Q: A glycine in one of the target's helices, having no side chain, leaves room beside neighbouring valine, aspartate and threonine residues. The target is the alanine and proline rich membrane protein of Mycobacteriaceae, and the binder is a 64-residue minibinder.

The target sequence: MIAIAVAIGAWFRPAPKAEAPAAKTYSEQEVADAKKAVCDAYQRVDRALTATTSKGGGGQTNDDVLIGINVRLALTESAQYLRTRLAEQPATPLDLAEIVARASNAYQDLAIAQLGEAPQSELDEIVRTGDPSTSELKQACQ

The starting binder: AEEARRLLREAVRRGIRTGALFPVPSLILGFSRIQAHPPHDSEEYERAVRRFARQARRVLRRLA

The two are predicted to dock like this:
Amino acid sequence: MIAIAVAIGAWFRPAPKAEAPAAKTYSEQEVADAKKAVCDAYQRVDRALTATTSKGGGGQTNDDVLIGINVRLALTESAQYLRTRLAEQPATPLDLAEIVARASNAYQDLAIAQLGEAPQSELDEIVRTGDPSTSELKQACQ
Amino acid sequence: AEEARRLLREAVRRGIRTGALFPVPSLILGFSRIQAHPPHDSEEYERAVRRFARQARRVLRRLA
Repeated sequence: MIAIAVAIGAWFRPAPKAEAPAAKTYSEQEVADAKKAVCDAYQRVDRALTATTSKGGGGQTNDDVLIGINVRLALTESAQYLRTRLAEQPATPLDLAEIVARASNAYQDLAIAQLGEAPQSELDEIVRTGDPSTSELKQACQ
Repeated sequence: AEEARRLLREAVRRGIRTGALFPVPSLILGFSRIQAHPPHDSEEYERAVRRFARQARRVLRRLA
């Protein structure tokens, strides 16, 4: 019973698995460089999403399918690109890192749900929650 | 289909101008799906297009 009591106690502890290794401090310059690198990555994502999205509705009927494929590709690539570039920048402020993660999740959620033919109510919820997430990233990188 | 395309183009223009882009990809993907697999029945196709137009109008209101 003592071993069970110890396990129960571990159950009530905060979830320490999310804790980072021993705190590492970064200089103000290292933080600024990390933020710039992450936001430069965001600028490439913004350009890709703008370019692919800007074609919507503008072509002939057979273009609509191709435009959709490219938009879904851009959403998928944007999510992965942001994650990769964020992982390269450990000095990124935690609030910015969370904003990037939420925006990346929104891009991927929309792409996978649309590909999987999710009901409109699910797509609407993804848009409702993702719109502020992507807007927050845009604001953070202005 | 002409009205739906017009609404989509307006949503694109407004999303780019305002910088609130994210809802517009969802519209593009929805329209792309209708055009990739149009119902053979012309009335069913028109119903699908009308449902899309309603969605597009909701997005336009959010982009205002």

What evidence is there on how they fit together?

A: Every structure and outcome here is a computed prediction, with no experimental check. The binder's second helix makes most of the contacts, while its first lies along a glycine-rich target loop. Each step mutates the incumbent, meaning the best binder so far, and is judged against it.

Q: If Arg5 to Met is introduced, what happens to binding?

A: Predicted binding decreases sharply. Arg5, in the first helix, rests against target Gly57 and forms a salt bridge with target Asp64. Methionine is long but uncharged, and the variant has no reliable placement, suggesting that the charge pair matters.

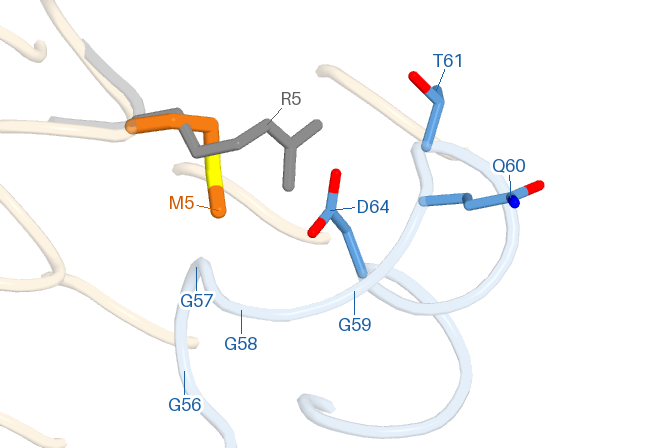
Arg5 to Met, overlaid on the earlier pose near target Gly57 and Asp64, with the old side chain gray, the new one orange and target residues blue. Each close-up shows one of several predicted models, with close polar atoms joined by dashes; a bond that most other predictions lack is treated as absent in the text.

Q: What consequence does Phe22 to Gln have?

A: Modelled binding becomes much weaker. Phe22, in the second helix, sits in a pocket formed by target Ala106, Tyr107, Leu110, Val127, Gly130, Asp131 and Thr134. The variant's position is uncertain, but a polar amide is probably a poor substitute for the ring's broad nonpolar surface.

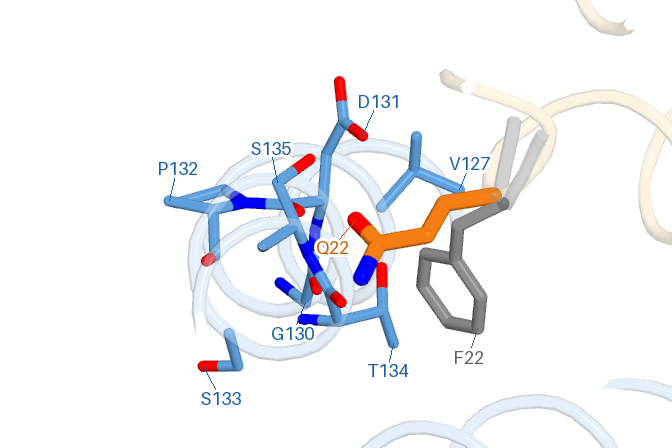
Phe22 to Gln, overlaid on the earlier pose near target Val127, Gly130 and Asp131.

Q: How would you describe the impact of Pro23 to Gln?

A: Negligible, by prediction, so the incumbent stays. Pro23, early in the second helix, touches target Val127 and Asp131. Glutamine keeps the former contact and hydrogen bonds to the latter, but binder Phe22 loses target Leu110 and Thr134, perhaps offsetting the gain.

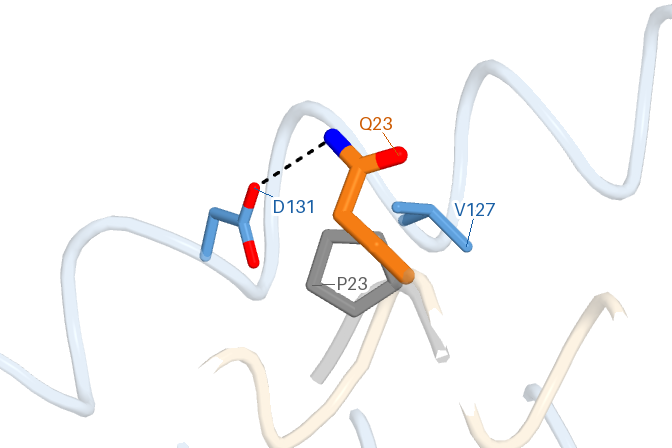
Pro23 to Gln beside target Val127 and Asp131.

Q: Is a variant with Phe22 to Met, Leu29 to Phe and Phe31 to Tyr a poorer binder than the incumbent?

A: Yes, it is predicted to be far poorer. All three lie in the second helix. Met22 loses target Tyr107, Gly130 and Thr134. Phe29 gives up leucine's contacts with target Gly68, Val71 and Arg72, lying against target Gln114 and Leu123. Tyr31 still touches target Asp64. Disrupted packing is a plausible cause, though no single mutation can be blamed.

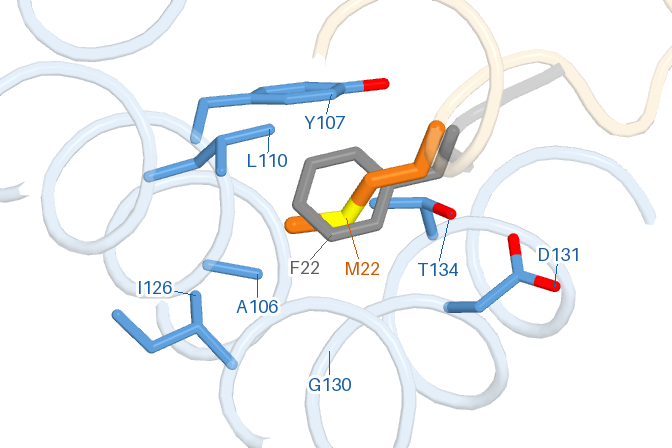
Phe22 to Met among target Ala106, Tyr107, Leu110 and Asp131.

Q: What happens with Val24 to Leu, Leu29 to Phe and Phe31 to His?

A: Computed binding drops steeply, and no dependable complex emerges. In the incumbent, Val24 meets target Thr53, Leu29 lies over target Gly68, and Phe31 touches target Asp64. Larger residues at 24 and 29 may crowd this face, but their effects are not separated.

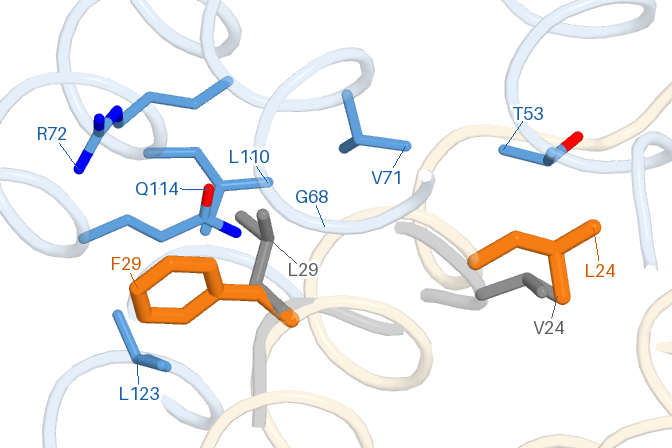
Leu29 to Phe and Val24 to Leu near target Thr53, Val71 and Gln114.

Q: What does Ile28 to Phe do to binding?

A: It is expected to become much weaker. Ile28, midway along the second helix, nestles among target Thr53, Gly56, Ile67 and Val71. The variant cannot be placed with confidence, possibly because a rigid ring is too bulky there.

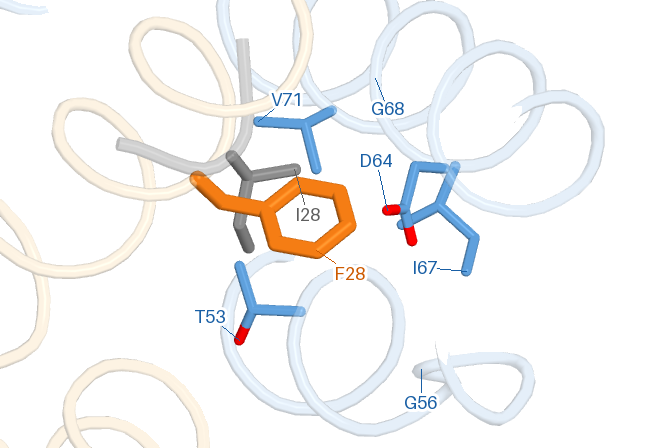
Ile28 to Phe among target Thr53, Gly56, Ile67 and Val71.

Q: What is the impact of Arg9 to Ala, Ala36 to Val and Gln55 to Ala?

A: Negative, according to the prediction. In the first helix, Ala9 still touches target Gly57 but lacks arginine's hydrogen bond to its backbone. Val36 keeps the contact with target Val65, and Ala55, in the third helix, settles against target Gln120. The lost hydrogen bond may contribute, as may binder Leu8 parting from target Gly56.

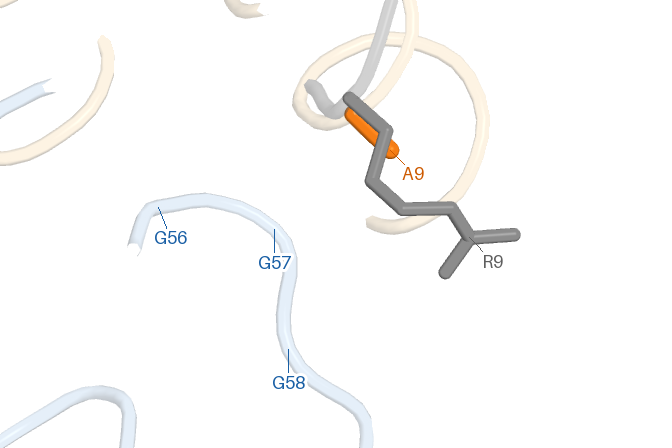
Arg9 to Ala beside target Gly56, Gly57 and Gly58.

Q: Does Ile28 to Gln make a poorer binder?

A: Yes, a far poorer one in the model, with no trustworthy arrangement. Glutamine would put an amide against nonpolar target Ile67 and Val71. Taken with the phenylalanine result, this suggests that both shape and hydrophobicity count here.

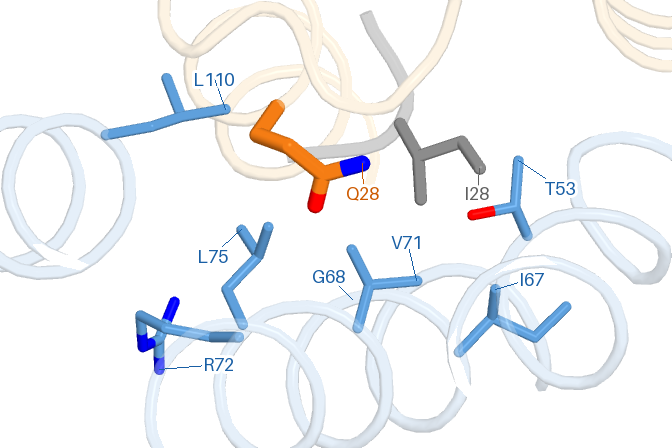
Ile28 to Gln, overlaid on the earlier pose near target Thr53, Ile67 and Val71.

Q: Suppose Arg5 to His, Arg9 to Thr and Phe22 to Asn go in together. What happens?

A: Predicted binding decreases greatly. The step removes both arginines at the target's glycine-rich loop and the ring beside target Gly130. The new contacts are uncertain, and any of these losses could contribute.

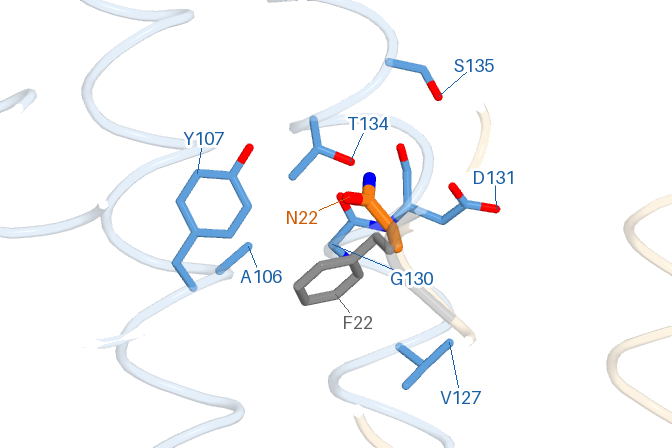
Phe22 to Asn, overlaid on the earlier pose near target Tyr107, Gly130 and Thr134.

Q: What follows from Gly19 to Ala?

A: Modelled binding becomes much weaker. Gly19, in the loop between the first two helices, only grazes target Lys138. Alanine makes fuller contact, but binder Leu21 loses target Thr53 and binder Pro25 loses target Val71 and Leu75. The turn may need glycine's backbone freedom to seat the second helix.

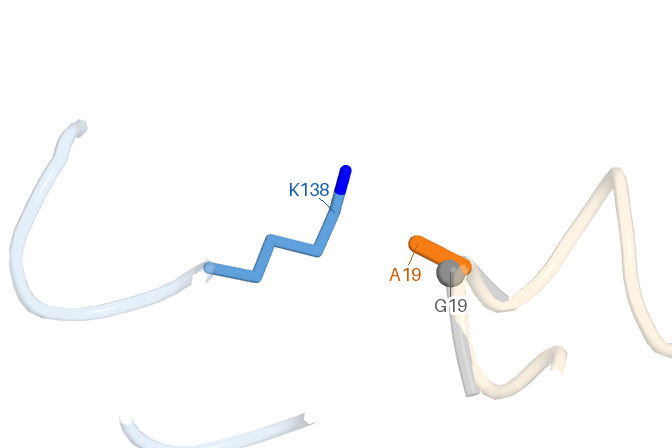
Gly19 to Ala beside target Lys138.

Q: How would you describe the effect of Phe22 to Met, Arg50 to Glu and Gln55 to Ser?

A: Most likely negligible, as computed, and none is kept. Here Met22 retains all the ring's partners and adds target Ile126. In the third helix, position 50 makes no lasting target contact either way, while Ser55 touches target Gln120 and hydrogen bonds to target Asp124. Flexible, nonpolar methionine apparently can fill the pocket, though its companions may be compensating.

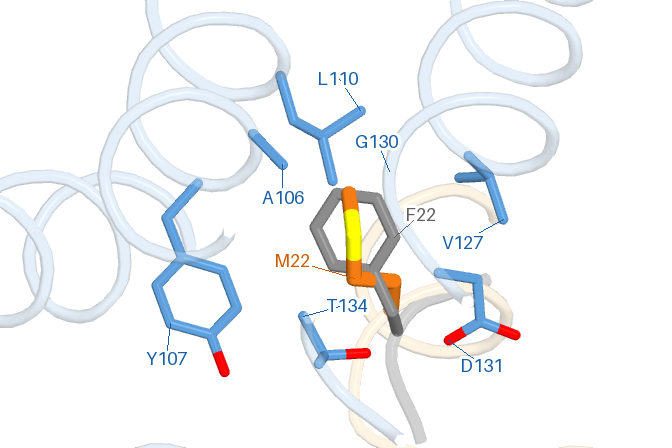
Phe22 to Met among target Tyr107, Leu110, Val127 and Thr134.

Q: Is the Phe22 to His variant poorer than the incumbent?

A: Yes, much poorer by prediction, and its placement is unresolved. Histidine is aromatic but smaller and more polar, so a ring alone seems insufficient beside target Leu110 and Val127.

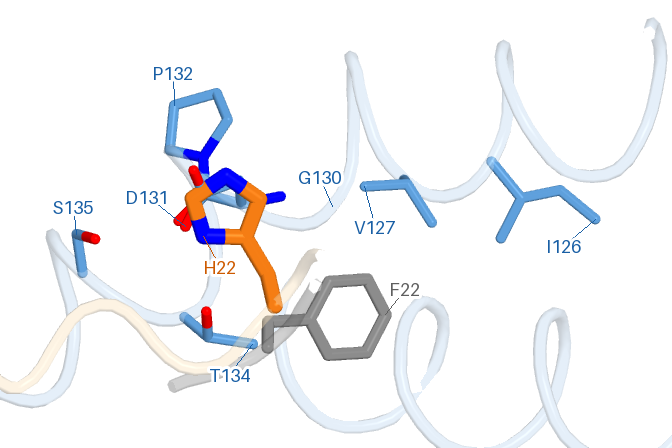
Phe22 to His, overlaid on the earlier pose near target Val127, Gly130 and Asp131.

Q: What happens to binding with Phe22 to Ser?

A: It falls sharply in the model, with no convincing bound position. Small, polar serine would presumably leave most of the pocket empty.

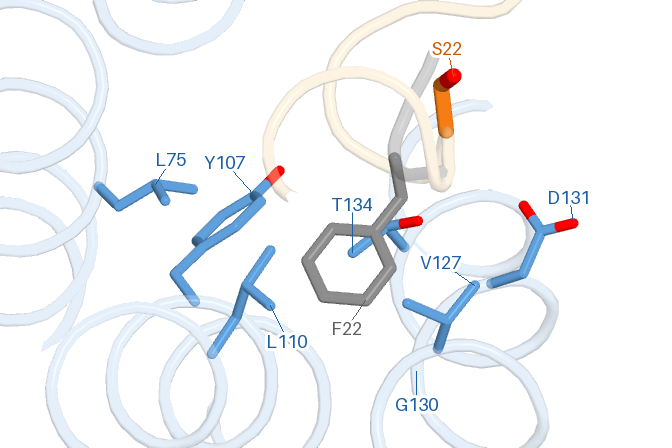
Phe22 to Ser, overlaid on the earlier pose near target Tyr107, Leu110 and Val127.

Q: What consequence do Ala1 to Ser, Ala20 to Arg and Asp41 to Gly have?

A: Predicted binding becomes stronger, and all three enter the new incumbent. None of these loop positions had a stable target contact. Arg20 now forms a salt bridge with target Asp131 at the pocket's rim, while Ser1 and Gly41 remain unengaged. Binder His40 gains target Thr61, though Arg9 loses its hydrogen bond to target Gly57. The salt bridge is a plausible explanation, but the step does not isolate it.

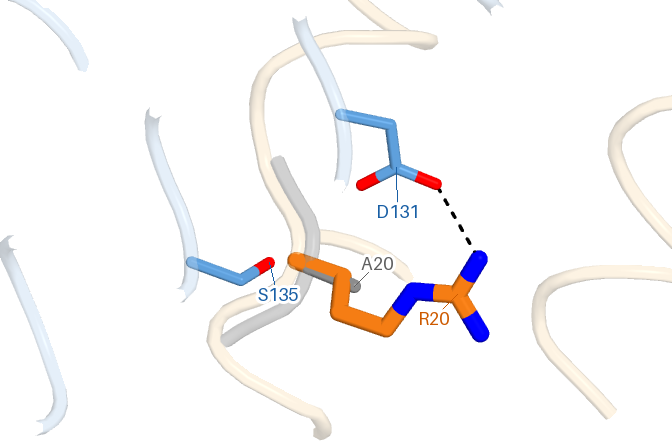
Ala20 to Arg near target Asp131 and Ser135.

Q: What is the impact of Gly30 to Gln?

A: Positive, as computed, and it is carried forward. Gly30, in the second helix, has no persistent partner, whereas glutamine reaches target Leu123. Binder Ser26 also gains hydrogen bonds to target Gln114, although some contacts go, including binder Arg33's salt bridge with target Glu117. Added packing and glutamine's greater preference for helices may both help.

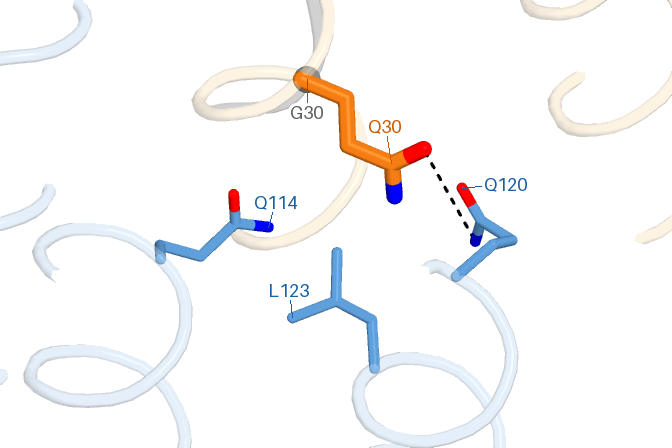
Gly30 to Gln near target Gln114, Gln120 and Leu123.

Q: Does Phe22 to Met alone give a poorer binder than this incumbent?

A: Yes, it is predicted to be poorer. Methionine loses target Ile126, Gly130 and Thr134, and binder Ser26 loses its hydrogen bonds to target Gln114. Methionine seems to fill the pocket less consistently than phenylalanine.

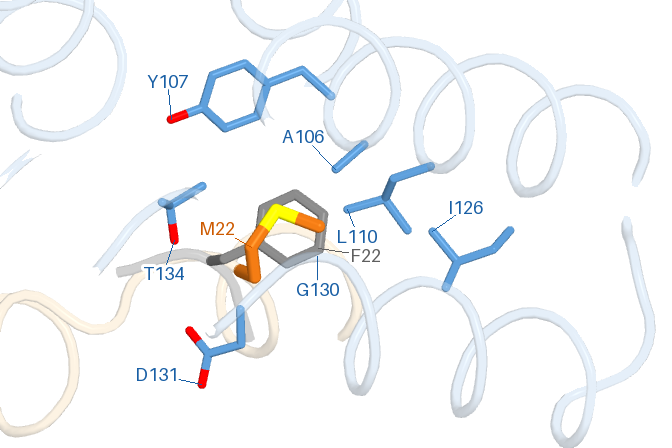
Phe22 to Met among target Tyr107, Ile126, Gly130 and Thr134.

Q: If Ser26 to Leu is introduced, what happens?

A: Expected binding stays about the same, so serine remains. In the second helix, leucine keeps target Leu110 and adds target Leu123 and Val127, but gives up serine's hydrogen bonds to target Gln114. Binder Leu29 and Gln30 bond to that residue instead, and Gln30 leaves target Leu123. The trade appears even.

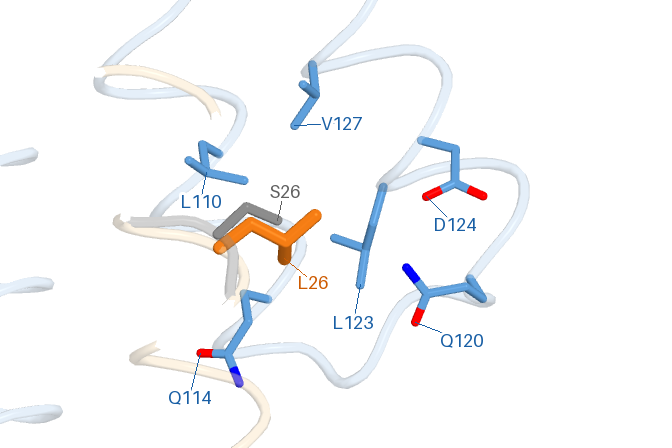
Ser26 to Leu among target Leu110, Gln114, Leu123 and Val127.

Q: Which design is best overall?

A: The one carrying Ala1 to Ser, Ala20 to Arg, Gly30 to Gln and Asp41 to Gly. It is predicted to bind far better than the start, with a confidently modelled interface.

Its sequence: SEEARRLLREAVRRGIRTGRLFPVPSLILQFSRIQAHPPHGSEEYERAVRRFARQARRVLRRLA

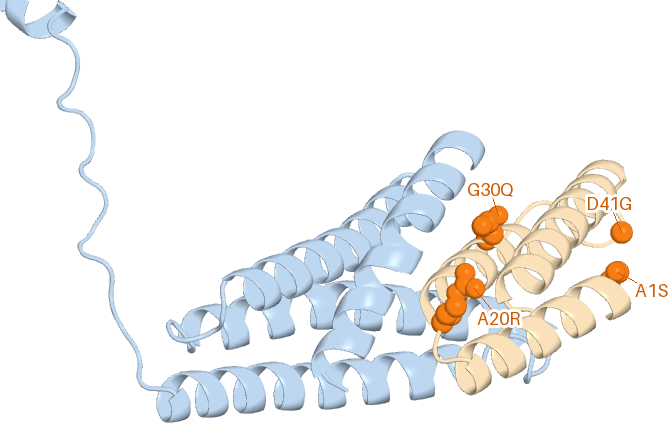
The whole final complex, with the target pale blue, the binder pale orange and side chains that differ from the start as orange spheres.

Q: What does this target want from a binder?

A: The predictions favor a helix with a closely fitted nonpolar face: phenylalanine at 22 for the pocket around target Gly130, isoleucine at 28 against target Val71, and probably leucine at 29, which changes only alongside other mutations. Around that core, they favor arginine at 5 for target Asp64, glycine at 19 in the turn, and glutamine at 30 reaching target Leu123. Arginines at 9 and 20, facing target Gly57 and Asp131, have support only from combined mutations. Position 23 tolerates glutamine, and 26 tolerates leucine.

The predictions weigh against small or polar residues at 22, an aromatic ring or amide at 28, losing the charge at 5, and adding even a methyl group at 19.